# Mutating a minibinder against a Runella DUF4430 domain-containing protein

Target sequence: MRTLFVAWTLLLLTGLVEGVSQTPTRFIIFKTDADENDNPAAIVYVQFANKMTQIAKITGNAELVDKKEFAEKGIPKNAIAACGAWWAGAGDYFYLLKTPKGIAIYKGWQDEGQQDKGYHWTKLKEISQ

Starting binder: MARARIERFTIDPDGERAELVVAVELGGETRRIRVYFHLTPDELDPVEIAAIKRVAERIVEEQ

The predicted pose of the binder on its target:
Amino acid sequence: MRTLFVAWTLLLLTGLVEGVSQTPTRFIIFKTDADENDNPAAIVYVQFANKMTQIAKITGNAELVDKKEFAEKGIPKNAIAACGAWWAGAGDYFYLLKTPKGIAIYKGWQDEGQQDKGYHWTKLKEISQ
Amino acid sequence: MARARIERFTIDPDGERAELVVAVELGGETRRIRVYFHLTPDELDPVEIAAIKRVAERIVEEQ
């Protein structure tokens, strides 16, 4: 009885400490003022390991991509997050994957002339923890 | 110099999305930046909000 109570209490304290200060990994989109040609504009950041890293400035109405839309854009099912914008007949999109050392960010591009080919995904950056 | 405050916070539970409107005052002017991200159960931590506010301040200062 007494030994089990002490062990249970220690587990709770350990769990509370480990649960504190966990920062999620995600895209954060900052919609800025329209540019001088009245184009919508945004700056995309990645939040990872308690740091905010700018990864792109994009033109268009930037949006988050829901996981149910990943397959349509050729984004892996296990991607953590995705975002991007479609503007003036072209799309610029991004997704995040976990890696053994941290995360990898992928950039994809498509225009109206290549819609049947899907997005052309390339690795843009890796961020180590 | 630039000072940010959260003016509005909107949650879209169907898409698990958050929108913040960050008001940034600089030199007597106030500019507003809309910020979008996916919300998880642990995401409204004061440290995370402070980081978003700092980025918004930098964006306004650099514009």

All structures here are predicted, and every binding outcome is inferred from them rather than measured.

## Design 1: R17→Y/Y36→D/I52→L

Problem: What is the likely effect of these mutations?

Solution: Likely no real change, so the starting design stays. Binder Y17 still touches target L64 but loses the salt bridge to D66, while binder D36 gains one to target K31. Binder L52 loses target F30, and binder T40 reaches target P24. These gains and losses may cancel.

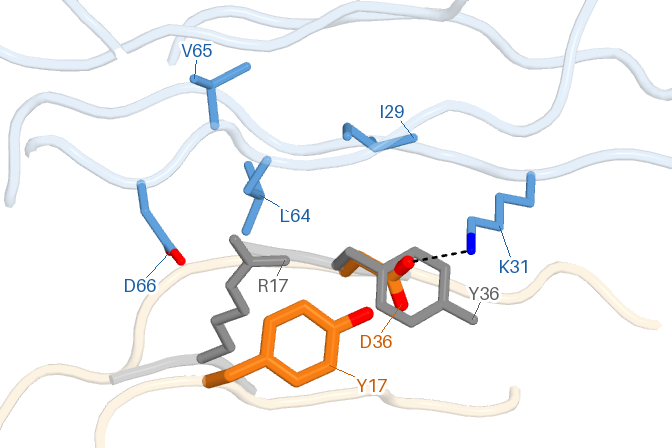
Y36→D and R17→Y near target I29, K31 and L64–D66, with old side chains gray, new ones orange and target residues blue. In every panel, a dashed line is a polar contact in that particular model; the description keeps to bonds found in a majority of the models.

## Design 2: I52→L

Problem: Which way does predicted binding move with I52→L alone?

Solution: It stays flat, and the mutation is dropped. Isoleucine touches target I28 and F30 from the binder's helix, whereas leucine reaches only I28. A similarly sized hydrophobic residue apparently suffices.

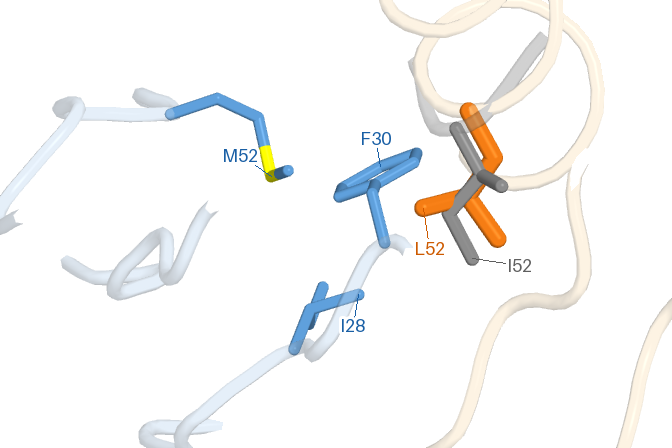
I52→L beside target I28, F30 and M52.

## Design 3: R17→H/I52→Y/A56→F

Problem: Where does this design land relative to the best design so far?

Solution: Far below it in predicted binding, with no reliable placement on the target. Previously, binder R17 paired with target D66, while I52 and A56 lay by target F30. Two added rings may crowd that patch, though no mutation is isolated.

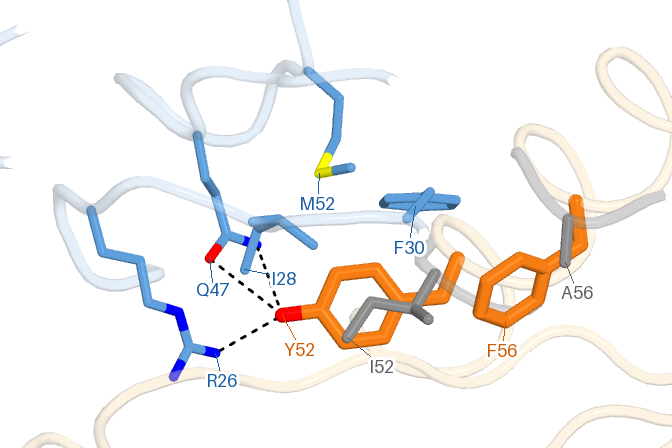
I52→Y and A56→F with target R26, I28, F30, Q47 and M52.

## Design 4: V35→I/F37→M/I52→A

Problem: Is this design predicted to bind worse than the best design so far?

Solution: Yes, it is worse. Binder I35 retains target F30, and binder M37 retains target R26 and I28. Binder A52, however, loses I28 and only grazes F30. Lost hydrophobic bulk is a plausible cause, but the other mutations may contribute.

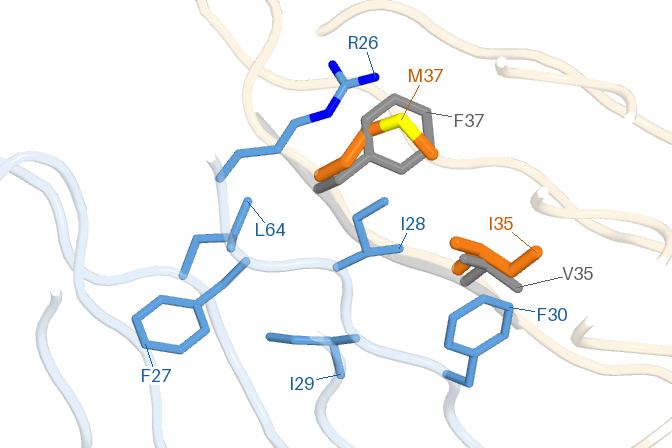
F37→M and V35→I with target R26–F30 and L64.

## Design 5: R17→P/H38→W/E48→M

Problem: Were the binder to carry these mutations, how would it fare?

Solution: Likely on par with the best design so far, which stays. Binder P17 and W38 still meet target L64, and binder M48 rests against target R26. Salt bridges to target D66 and R26 vanish, as does binder I52's contact with I28. Those interactions may be dispensable, or offset by the new side chains.

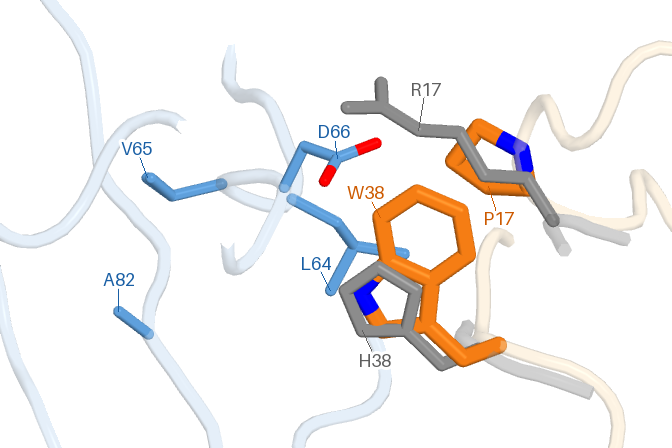
H38→W and R17→P near target L64–D66 and A82.

## Design 6: R34→M/H38→L/Q63→Y

Problem: Would you expect these mutations to help the binder engage the target?

Solution: No, they should hinder it. Binder M34 and L38 preserve backbone hydrogen bonds to target K31 and R26, while binder Y63 loses a faint touch on target T32 and D33. New contacts even appear at target T23 and I28, so the contacts do not explain the loss.

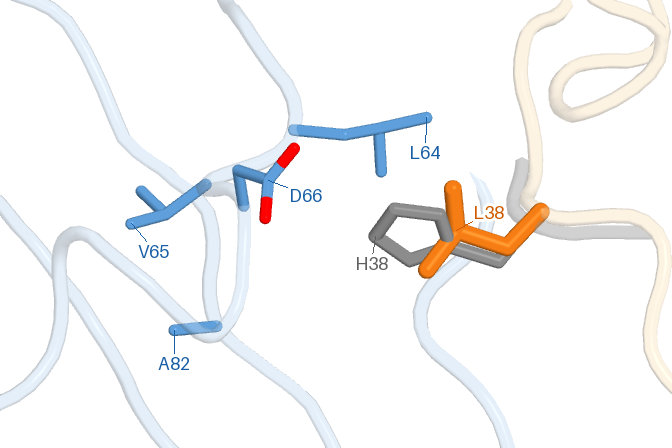
H38→L near target L64–D66 and A82.

## Design 7: Y36→F/E48→G/A56→F

Problem: What effect are these mutations likely to have?

Solution: Likely a loss in binding. Binder F36 touches more of the target, but G48 gives up the salt bridge to target R26. The binder shifts: its I52 leaves target I28 and F30, and its V55 also leaves F30. Added bulk at 56 or a flexible glycine at 48 may unseat the helix.

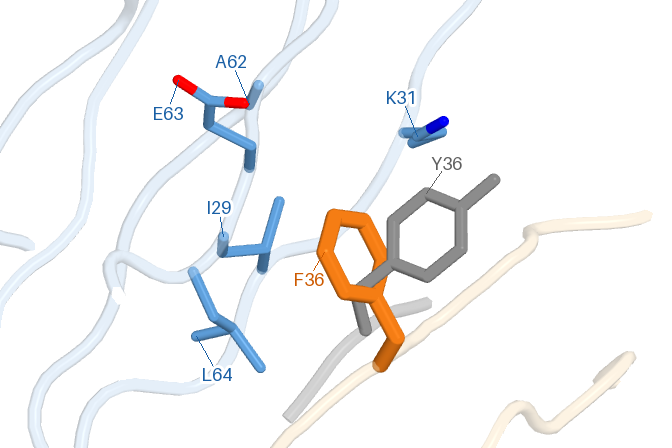
Y36→F with target I29, K31 and A62–L64.

## Design 8: R34→M

Problem: In which direction does predicted binding move with R34→M?

Solution: Nowhere, and arginine stays. Methionine keeps the backbone hydrogen bond to target K31 and removes a positive charge near it, but neither it nor binder Y36 now lies against K31. Reduced repulsion may balance the lost contact.

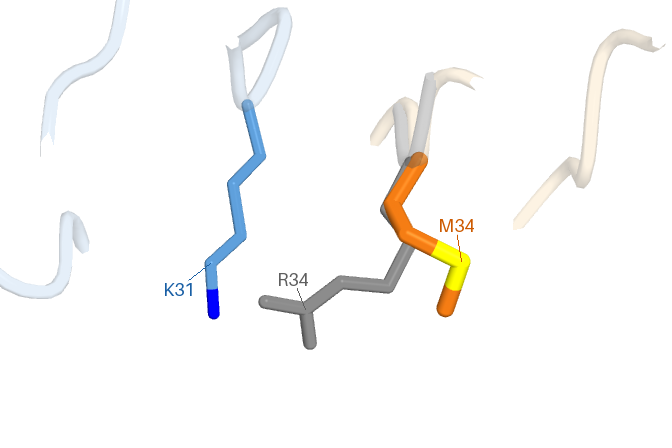
R34→M beside target K31.

## Design 9: F37→Y

Problem: Where does F37→Y place the binder against the best design so far?

Solution: Below it, by prediction. The ring still meets target R26 and I28, and binder T40 gains target P24, so the contacts offer no explanation. The added hydroxyl may be awkward to accommodate here.

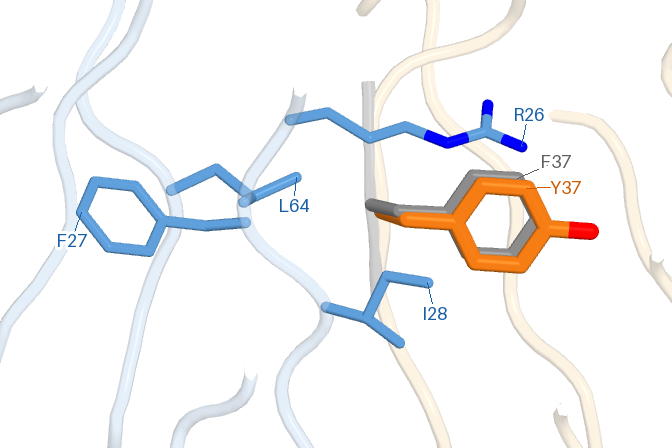
F37→Y with target R26–I28 and L64.

## Design 10: I33→K/R34→N/Q63→N

Problem: Is this design expected to bind worse than the best design so far?

Solution: Yes, far worse, and no dependable complex emerges. Binder I33 had rested on target F30, with R34 alongside target K31. Placing a charge against F30 is a plausible culprit, although the three mutations cannot be separated.

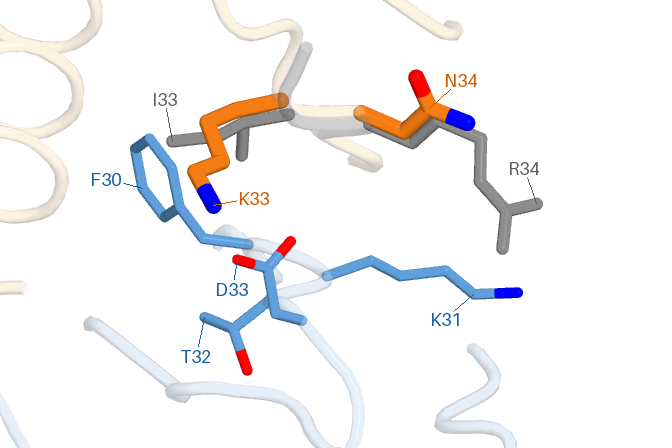
R34→N and I33→K with target F30–D33.

## Design 11: I33→E/A56→G/I59→S

Problem: How would a binder carrying these mutations fare?

Solution: Likely far worse than the best design so far, with its position on the target uncertain. All three original residues lay by target F30, and binder I59 also touched target I43. The mutations probably strip away this hydrophobic cover, and glycine may weaken the helix.

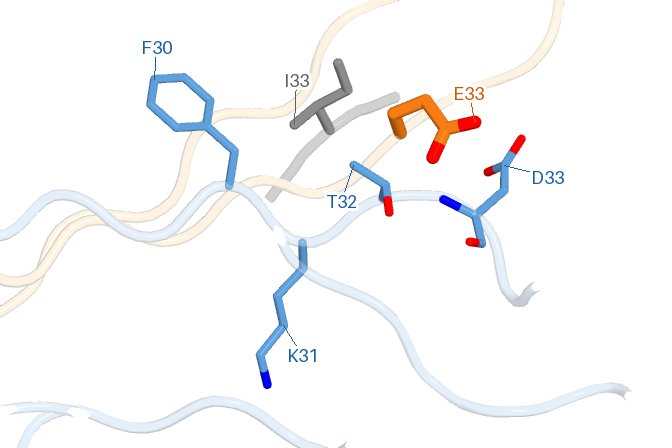
I33→E, laid onto the earlier design's pose, with target F30–D33.

## Design 12: E43→N

Problem: Would you expect E43→N to help engagement?

Solution: Yes, it should help greatly, and this becomes the best design so far. In this binder loop, glutamate touched target P24 and formed a salt bridge with R26. Asparagine instead hydrogen-bonds to R26, while binder T40 reaches P24 and binder E16 nears the like-charged target D66. A shorter, neutral residue may seat the loop better, but the contacts hardly explain so large a gain.

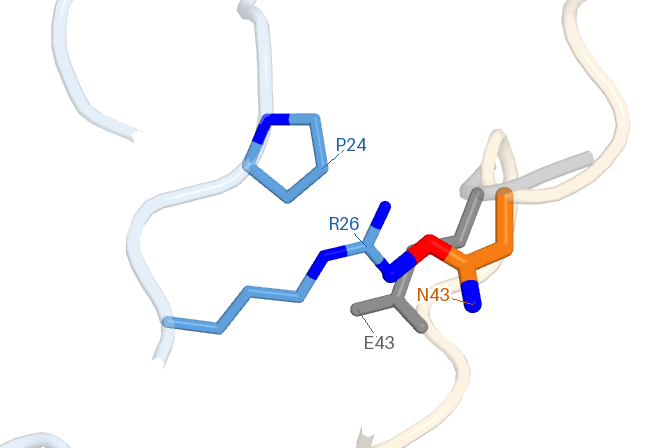
E43→N beside target P24 and R26.

## Design 13: H38→T

Problem: With N43 carried forward, what is the likely effect of H38→T?

Solution: Likely no real change, so histidine stays. Threonine loses contact with target L64 but keeps the backbone hydrogen bond to R26, which may matter more. Binder E16 also no longer sits near target D66.

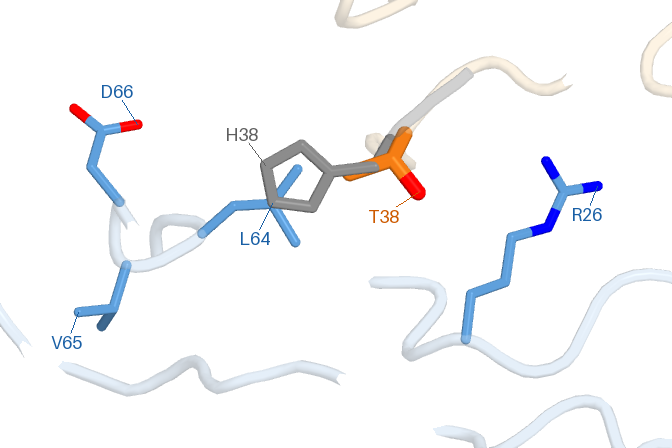
H38→T with target R26 and L64–D66.

## Design 14: R34→I

Problem: Which way does predicted binding move with R34→I?

Solution: Downward. Isoleucine keeps the backbone hydrogen bond to target K31 but loses both the snug contact and the charge repulsion. Methionine did likewise without penalty in the starting binder, so the difference may lie in isoleucine's branched shape or the N43 background.

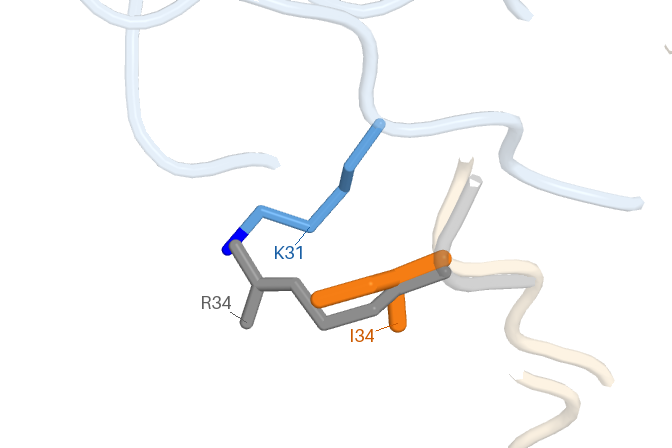
R34→I beside target K31.

## Design 15: R31→K/F37→Y/T40→Q

Problem: Where does this design land relative to the best design so far?

Solution: Below it in predicted binding. Binder K31, Y37 and Q40 keep their predecessors' contacts, with target D33, with R26 and I28, and with P24, respectively. Binder N43, though, loses its hydrogen bond to R26. F37→Y is a suspect, given design 9.

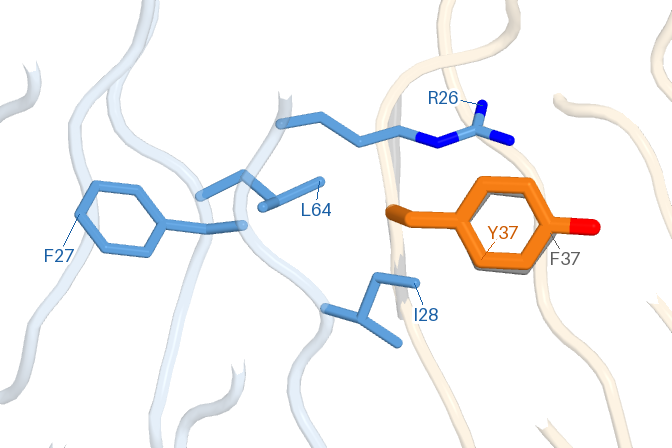
F37→Y near target R26–I28 and L64.

## Design 16: G15→R/Y36→D/T40→Q

Problem: Is this design predicted to bind worse than the best design so far?

Solution: No, it is better, and all three mutations are carried forward. Binder R15 forms a salt bridge with target D66, where glycine made no lasting contact. Binder D36 trades ring contact with target K31 for a salt bridge, and binder Q40 adds a hydrogen bond to target T25's backbone. Like-charge pairings at D66 and K31 disappear. Better charge matching probably helps, but no single mutation earns the credit.

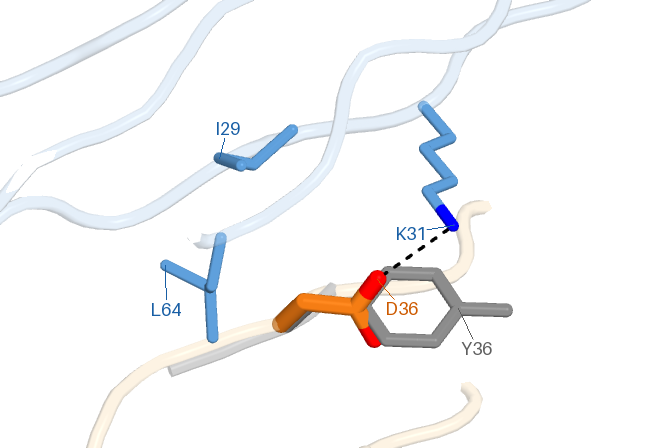
Y36→D with target I29, K31 and L64.

## Design 17: A18→G/F37→Y/R54→A

Problem: Were the binder to carry these mutations too, how would it fare?

Solution: Likely on par with the best design so far, so they are not kept. Binder positions 18 and 54 make no lasting target contact before or after. Y37 only brushes target R26 and I28, perhaps offset by new contacts from binder D42 to target R26 and binder A51 to target M52.

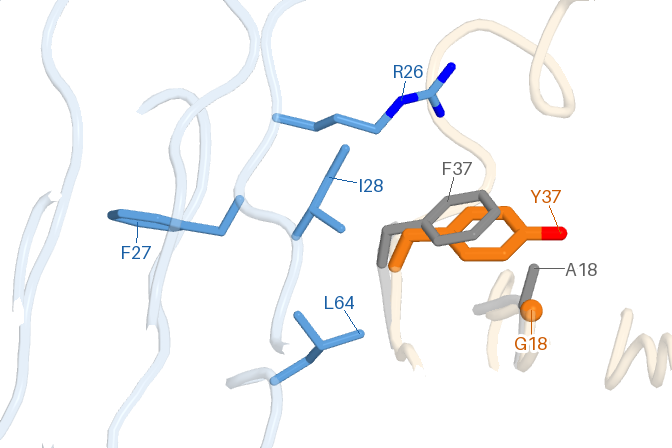
F37→Y and A18→G with target R26–I28 and L64.

## What this target wants from a binder

Design 16 is the best overall. It carries G15→R/Y36→D/T40→Q/E43→N and is predicted to bind far better than the start.

Final binder: MARARIERFTIDPDRERAELVVAVELGGETRRIRVDFHLQPDNLDPVEIAAIKRVAERIVEEQ

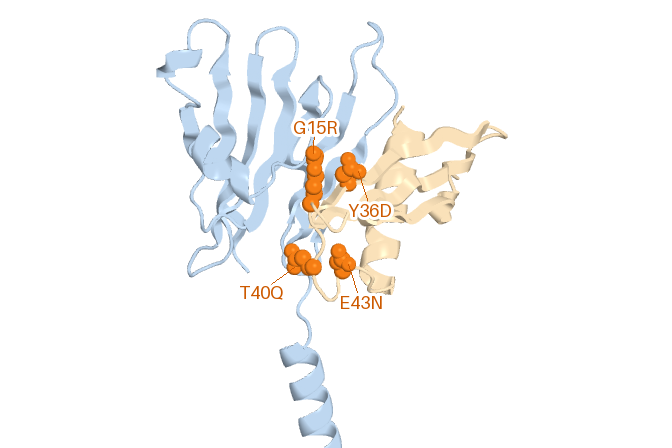
The final complex, with the target pale blue, the binder pale orange and side chains that differ from the start as orange spheres.

The predictions favor a binder strand whose positions 34, 36 and 38 make backbone hydrogen bonds with target K31, I29 and R26. Beside it, they favor aliphatic side chains at binder 33, 35, 52, 55 and 59 around target F30, and phenylalanine at 37 against target R26 and I28.

Around that core, they favor complementary polar groups: binder R15 and R17 for target D66, D36 for target K31, E48 for target R26, Q40 for target T25 and R58 for target Y45. Salt bridges are not automatically valuable, however. The largest predicted gain replaces one with neutral N43, which itself has no steady target contact in the final complex.

The predictions disfavor designs that put charge at binder 33, shrink 52 or 59, or place aromatic bulk at 52 or 56, though these lessons come from combined mutations. They also disfavor isoleucine at 34, and no design with tyrosine at 37 improves predicted binding.